Biochemist: Which surface of the target, an acyl-CoA-binding protein from Pseudomonas, does this nanobody cover? Here are the sequences.

Target: MNELDQRFKRATEIANRDIGFKPEAAVLLRSYALYKQATIGDIEGERPEPDEVVDIAKYAAWEQLEGMSSDEAKQQYVNLVEKTLAE

Starting nanobody: QVQLVESGGGLVQAGGSLRLSCAASGSLSSIVAMGWYRQAPGKERELVAAILSDGSTIYADSVKGRFTISRDNAKNTVYLQMNSLKPEDTAVYYCNFAKLSGLYGSLFSTDYWGKGTPVTVSS

Predicted complex (target, then binder):
Amino acid sequence: MNELDQRFKRATEIANRDIGFKPEAAVLLRSYALYKQATIGDIEGERPEPDEVVDIAKYAAWEQLEGMSSDEAKQQYVNLVEKTLAE
Amino acid sequence: QVQLVESGGGLVQAGGSLRLSCAASGSLSSIVAMGWYRQAPGKERELVAAILSDGSTIYADSVKGRFTISRDNAKNTVYLQMNSLKPEDTAVYYCNFAKLSGLYGSLFSTDYWGKGTPVTVSS
Repeated sequence: MNELDQRFKRATEIANRDIGFKPEAAVLLRSYALYKQATIGDIEGERPEPDEVVDIAKYAAWEQLEGMSSDEAKQQYVNLVEKTLAE
Repeated sequence: QVQLVESGGGLVQAGGSLRLSCAASGSLSSIVAMGWYRQAPGKERELVAAILSDGSTIYADSVKGRFTISRDNAKNTVYLQMNSLKPEDTAVYYCNFAKLSGLYGSLFSTDYWGKGTPVTVSS
């Protein structure tokens, strides 16, 4: 219904199809984190075990967004996807 | 599509040092973690050390203070400096690169492994 929600949905769909979306690891982690913050909110749940290296990286990326509102997370997500596609 | 080549293993006396290297080729833009695992005969493979894309490091408790992981992004190479080696460190050491892929609601990783480099620490 509102413009931001529609832009967020379109950005998600574009990245899903990803003909030209080939981001570096930092961009993938940040986009994952922004998506989670936008759709779920602040991170909850168990910290990964010390040997779960990739899960530690994902957890840390989402945790850094704690307190960010859903709308701000959606806006930053849209901006990140659009910038990455322009590159 | 990442290929890993390990070097630096061998035989060393207890108290000695070795430096392992792992050079990677192929598409590396999505690599979130580089690390070293080891497997001694009859045991499961265990994490020794990892370095994440943000530069942070993880060490097994058994090697903290003795081993140091580092990377050279220009050479796409990860290193393991192993000091104060003990017979208990005897194992085959495997290089691992973890590559992220997938949709950002569902990130997953693919592991790439080297062939392994034997390290023997004699008493």

Structural biologist: It covers a mostly helical face. The binder's CDR1 lies by target residues Pro23 to Ala25, and CDR2 and the nearby framework rest on Val53, Ile56 and Ala57. CDR3 runs across the target's Leu28 and Leu29 toward Asn16 and Tyr77. Numbering is sequential along each chain, without an antibody scheme. All the structures and outcomes here are computed, and none is measured.

Biochemist: What does Ala50Leu do in the binder's CDR2?

Structural biologist: It ranks far lower than the starting design. Ala50 sits against the target's Val53, and with leucine the prediction cannot place the binder reliably. There are no new contacts to interpret, but the space may be too tight for leucine.

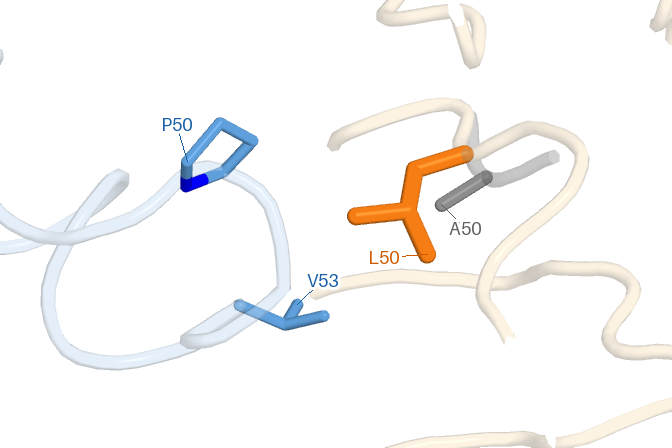
Ala50Leu near target Pro50 and Val53, with the old side chain gray, the new one orange and target residues blue. The close-ups each come from a single predicted structure, whose polar contacts are dashed; the text counts only contacts that most of the models share.

Biochemist: What about Val32Trp, Leu52Val, Ile58Val and Leu103Thr together?

Structural biologist: They are predicted to diminish binding sharply. In CDR1, Trp32 keeps valine's contacts with target Leu29 and Val54 and adds Ala25, Val53 and Ala57. The smaller replacements give up ground: Val52 loses Ala57, Val58 loses Val53, and Thr103 only grazes Asn16. The backbone hydrogen bond between binder Ser29 and target Ala25 also goes. Crowding or lost packing could be responsible, and no single change can be blamed.

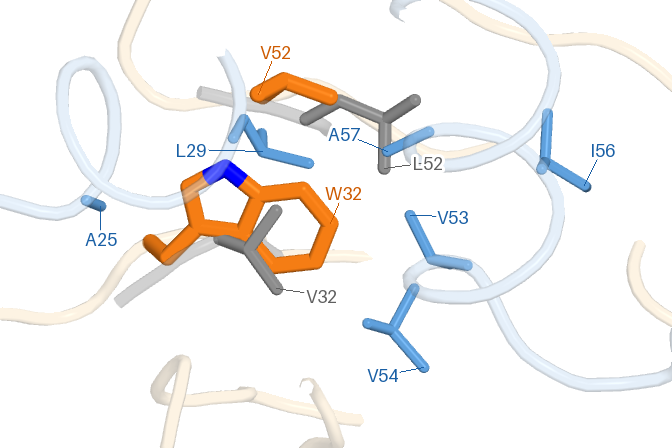
Val32Trp and Leu52Val with target Ala25, Leu29, Val53, Val54, Ile56 and Ala57.

Biochemist: And Leu100Tyr, in CDR3?

Structural biologist: This variant ranks far lower. Leu100 nestles against the target's Ala25, Leu28 and Leu29, whereas tyrosine yields no trustworthy model of the complex. A rigid ring with a polar tip may not fit that nonpolar patch.

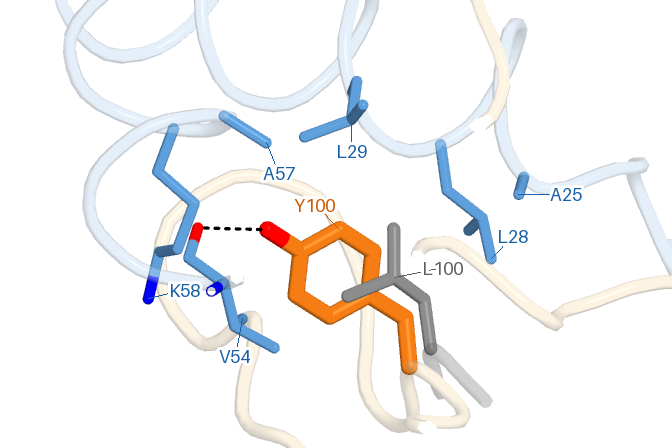
Leu100Tyr with target Ala25, Leu28, Leu29, Val54, Ala57 and Lys58.

Biochemist: How does Ser53His fare in CDR2?

Structural biologist: It is predicted to boost binding, so it becomes the best design so far. Serine hardly reaches target Ala25 and Leu29, while histidine lies against Ala26 and Leu29. Its ring plausibly covers nonpolar surface that serine leaves open. Elsewhere, binder Tyr104 trades packing on Thr12 for Leu28.

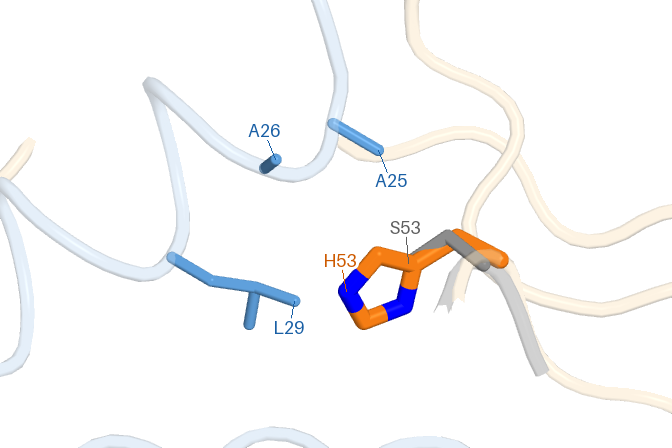
Ser53His with target Ala25, Ala26 and Leu29.

Biochemist: With His53 in place, what comes of Ala50Ser, Ala98Ile, Leu103Met and Tyr104Ala?

Structural biologist: The combination ranks higher, and all four changes carry forward. Ser50 stays against target Val53. In CDR3, Ile98 packs against Val53 and Val54, where alanine only brushed Val54. Leu103 rested on Asn16, but Met103 reaches Ala15, Leu28, Ser31, Val81 and Thr84, and its backbone hydrogen-bonds to Ser31. Ala104 settles by Thr12, Ala15 and Asn16.

Tyr104 had occupied part of methionine's new site, so shrinking it may let the flexible, nonpolar chain in. That is an inference, since the changes come together and some contacts elsewhere shift too.

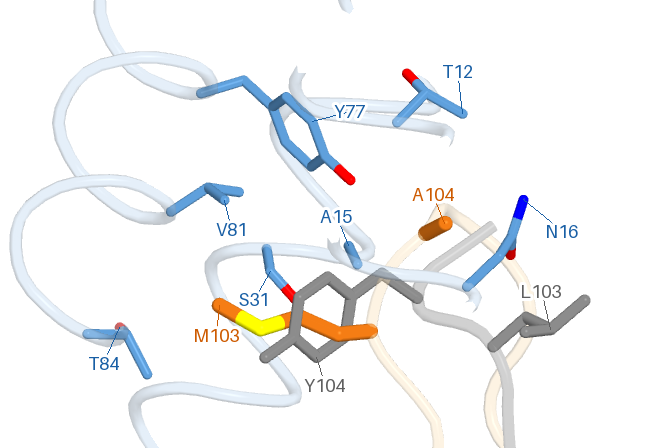
Tyr104Ala and Leu103Met with target Thr12, Ala15, Asn16, Ser31, Tyr77, Val81 and Thr84.

Biochemist: What happens with Ser50Asp?

Structural biologist: It ranks lower than the best design so far. Aspartate still touches target Val53, but binder Ile98 loses its contact with that valine. A charge is probably costly beside a nonpolar side chain, and the target's nearby Asp51 could repel it.

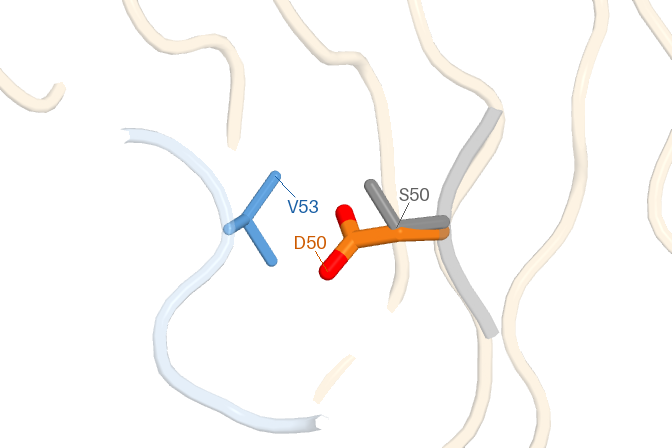
Ser50Asp beside target Val53.

Biochemist: Suppose we combine Ser50Tyr, Gly102Thr, Met103Glu and Leu107Pro.

Structural biologist: Predicted binding is greatly diminished. Tyr50 keeps target Val53 and hydrogen-bonds to the backbone of Pro50, and Thr102, like glycine, makes only glancing contact. Glu103 has no stable contact, giving up methionine's whole site. Pro107 retains Tyr32 and Lys58 but loses Leu28 and Leu29. Those CDR3 losses are a plausible cause, though the variant cannot separate the changes.

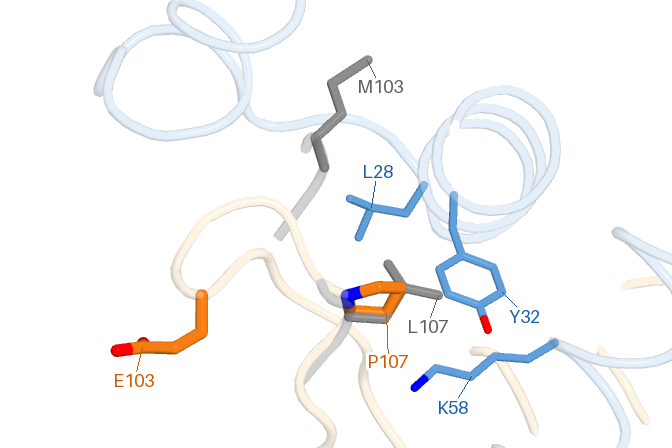
Met103Glu and Leu107Pro with target Leu28, Tyr32 and Lys58, the old binder overlaid on the new pose.

Biochemist: How about Leu107Phe alone?

Structural biologist: It ranks about level, so leucine stays. Phenylalanine keeps target Leu28, Tyr32 and Lys58 and loses Leu29. Meanwhile, binder Leu100 picks up Ala25 and Leu28, and Ala104 picks up Tyr35. Either nonpolar side chain seems to serve.

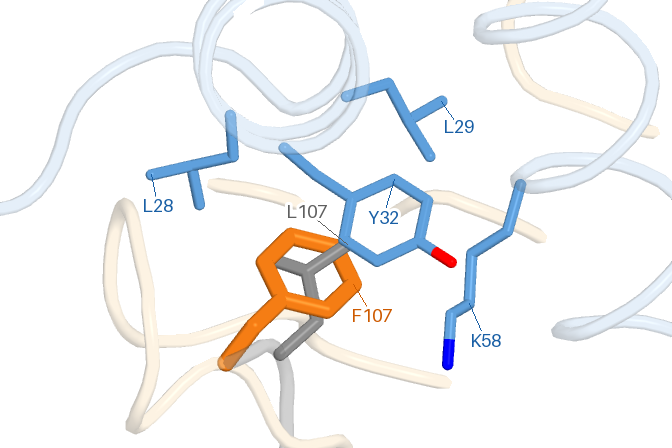
Leu107Phe with target Leu28, Leu29, Tyr32 and Lys58.

Biochemist: What does Lys99Gln do in CDR3?

Structural biologist: It is predicted to boost binding and gives the new best design so far. Lysine has no lasting contact with the target, and glutamine merely brushes Lys22, so packing does not explain it. Removing a positive charge near that target lysine may ease repulsion.

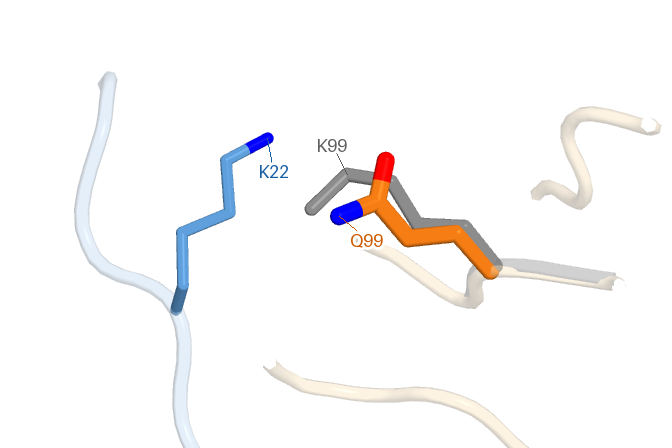
Lys99Gln near target Lys22.

Biochemist: And Leu52Tyr, back in CDR2?

Structural biologist: Predicted binding is essentially unchanged, and Leu52 is kept. Tyrosine preserves the packing on target Val53 and Ala57, adds Ile56 and hydrogen-bonds to the backbone of Val53. A new hydrogen bond need not help, perhaps because it replaces one with water.

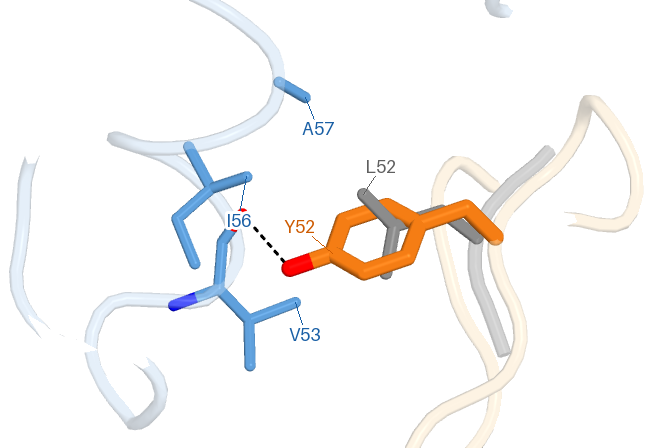
Leu52Tyr with target Val53, Ile56 and Ala57.

Biochemist: What if Ser50Ala, His53Ser, Met103Leu and Ala104Tyr restore those starting residues?

Structural biologist: That variant ranks lower and is set aside. Ala50 sits more closely on target Val53, but Ser53 gives up histidine's packing on Ala25, Ala26 and Leu29. In the best design so far, Met103 contacts Leu28, Ser31, Val81 and Thr84, with its backbone now hydrogen-bonded to Tyr77. Here, Leu103 and Tyr104 pack only on Asn16, and binder Leu52 loses Val53 and Ala57. This supports the replaced residues as a group, without showing each one's share.

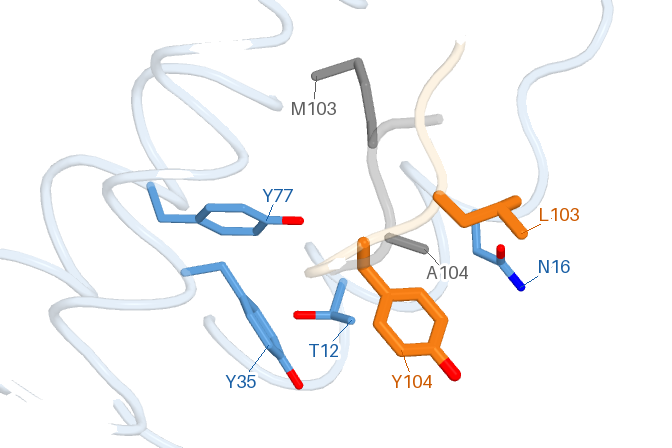
Met103Leu and Ala104Tyr with target Thr12, Asn16, Tyr35 and Tyr77, the old binder overlaid on the new pose.

Biochemist: Where does Met103Trp land?

Structural biologist: About even with the best design so far, which keeps methionine. Tryptophan covers the same target residues, adds Ala15, Ile19, Val27 and Leu80, and hydrogen-bonds to Tyr77. However, binder Ala104 moves from Ala15 and Asn16 to Ser31 and Tyr35, and Leu107 loses Lys58. The site accepts a large ring, but the rearrangement may cancel any gain.

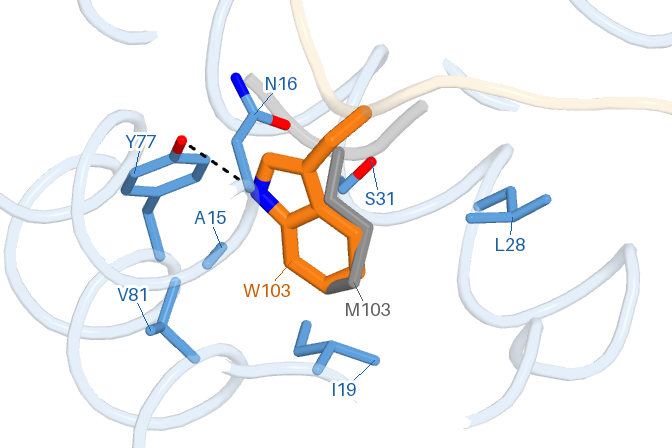
Met103Trp with target Ala15, Asn16, Ile19, Leu28, Ser31, Tyr77 and Val81.

Biochemist: What about Gln99Thr?

Structural biologist: The ranking hardly moves, and Gln99 remains. Threonine lacks even glutamine's light touch on target Lys22. Binder Ser29 and Leu100 gain some packing, while Leu52 and Ile98 lose some. The similar result for two neutral residues fits the idea that shedding lysine's charge is what matters.

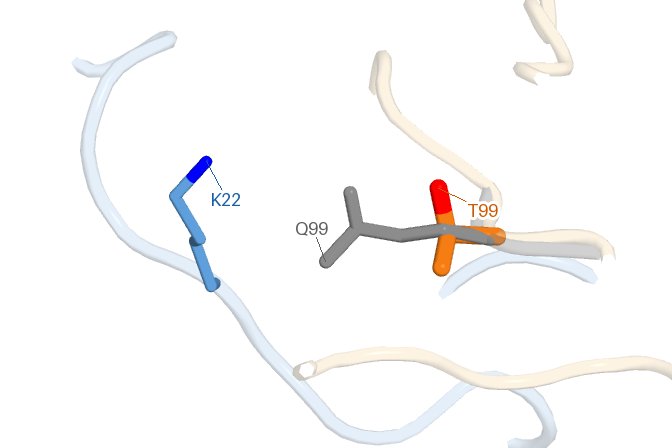
Gln99Thr near target Lys22.

Biochemist: And Ala104Pro?

Structural biologist: It is predicted to diminish binding. Proline keeps target Ala15 and Asn16 and adds Tyr35 and Tyr77, but the neighboring Met103 loses Leu28, Ser31 and its backbone hydrogen bond to Tyr77. Proline restricts the backbone, which may pull methionine partly out of its site.

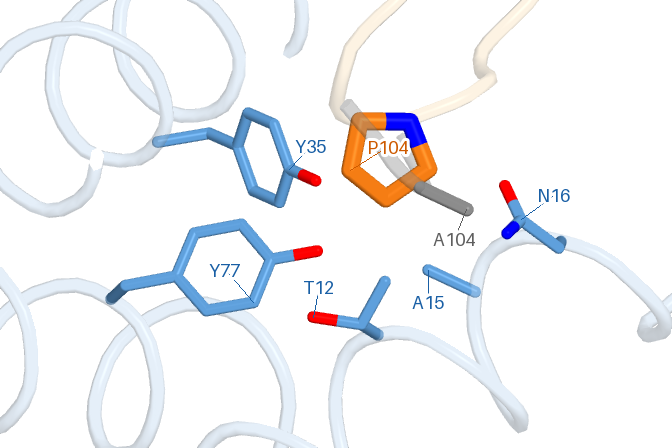
Ala104Pro with target Thr12, Ala15, Asn16, Tyr35 and Tyr77.

Biochemist: How does Leu100Trp compare?

Structural biologist: It ranks far lower. Leu100 now packs only on target Leu29, and tryptophan adds Leu28 and Val54. Binder Leu52 loses Val53 and Ala57, though other contacts appear, including some with Lys22. Given the tyrosine result, I infer that a bulky ring here disturbs how the binder sits.

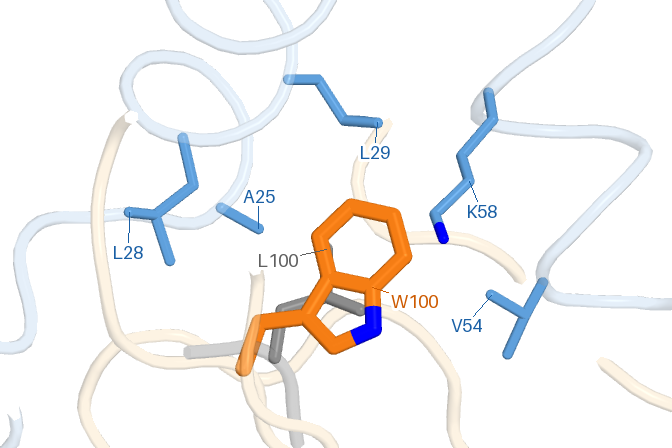
Leu100Trp with target Ala25, Leu28, Leu29, Val54 and Lys58.

Biochemist: What does Ser29Gln do in CDR1?

Structural biologist: It makes no clear difference to predicted binding, so serine stays. The longer glutamine rests against target Lys22, which serine only skims. Contact with a flexible lysine at the rim probably offers little.

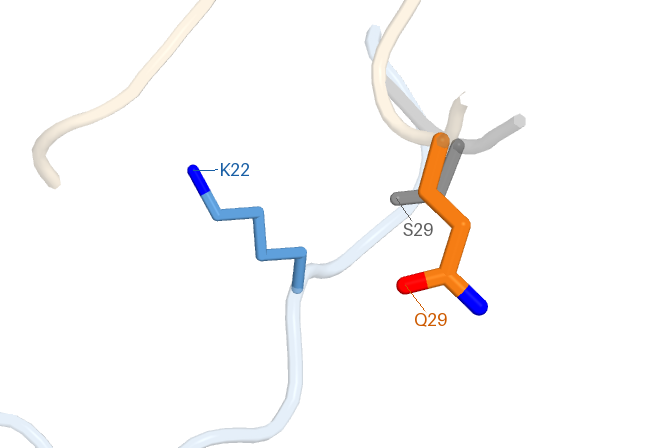
Ser29Gln beside target Lys22.

Biochemist: And Leu100Ala?

Structural biologist: It ranks about the same, and leucine is retained. Alanine gives up target Leu29 and just grazes Leu28. Leucine's packing therefore seems dispensable in this design: the position tolerates shrinking much better than an aromatic ring.

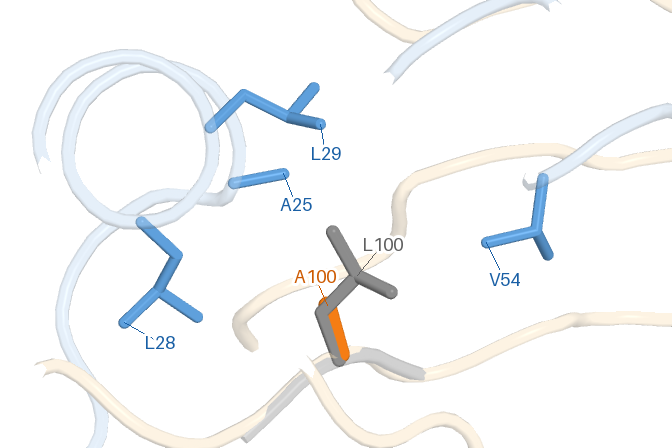
Leu100Ala with target Ala25, Leu28, Leu29 and Val54.

Biochemist: Which design is best overall?

Structural biologist: The one carrying Ala50Ser, Ser53His, Ala98Ile, Lys99Gln, Leu103Met and Tyr104Ala. It ranks far higher than the start, and its interface is predicted with confidence, though real binding remains unknown.

Its sequence is: QVQLVESGGGLVQAGGSLRLSCAASGSLSSIVAMGWYRQAPGKERELVASILHDGSTIYADSVKGRFTISRDNAKNTVYLQMNSLKPEDTAVYYCNFIQLSGMAGSLFSTDYWGKGTPVTVSS

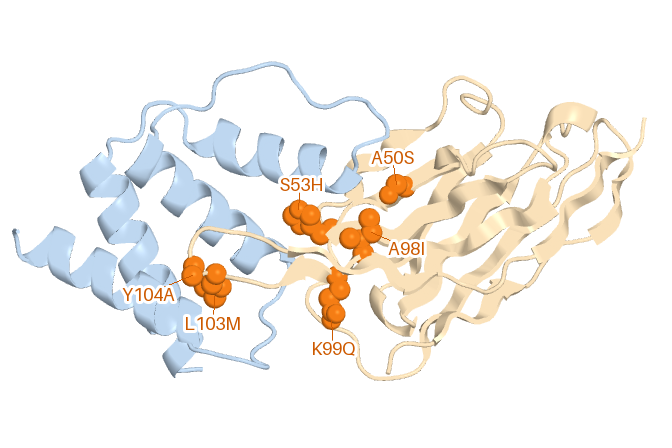
The whole final complex, with the target pale blue, the binder pale orange and side chains that differ from the start as orange spheres.

Biochemist: So what does this target want from a binder?

Structural biologist: The predictions favor well-fitted, mostly nonpolar packing. At binder position 103, methionine or tryptophan fills the site formed by target Leu28, Ser31, Val81 and Thr84, with alanine alongside at 104. Leucine or phenylalanine at 107 covers Leu28, Tyr32 and Lys58. His53 covers Ala26 and Leu29, while Ile98, Ile58 and leucine or tyrosine at 52 hold the stretch from Val53 to Ala57. Position 50 does best small and uncharged, and 99 neutral.

The predictions disfavor leucine or aspartate at 50, lysine at 99, tyrosine or tryptophan at 100, and proline at 104. Glutamate at 103 and proline at 107 are suspect, though seen only in combination. Extra contacts alone do not ensure better predicted binding, especially when they displace a neighbor.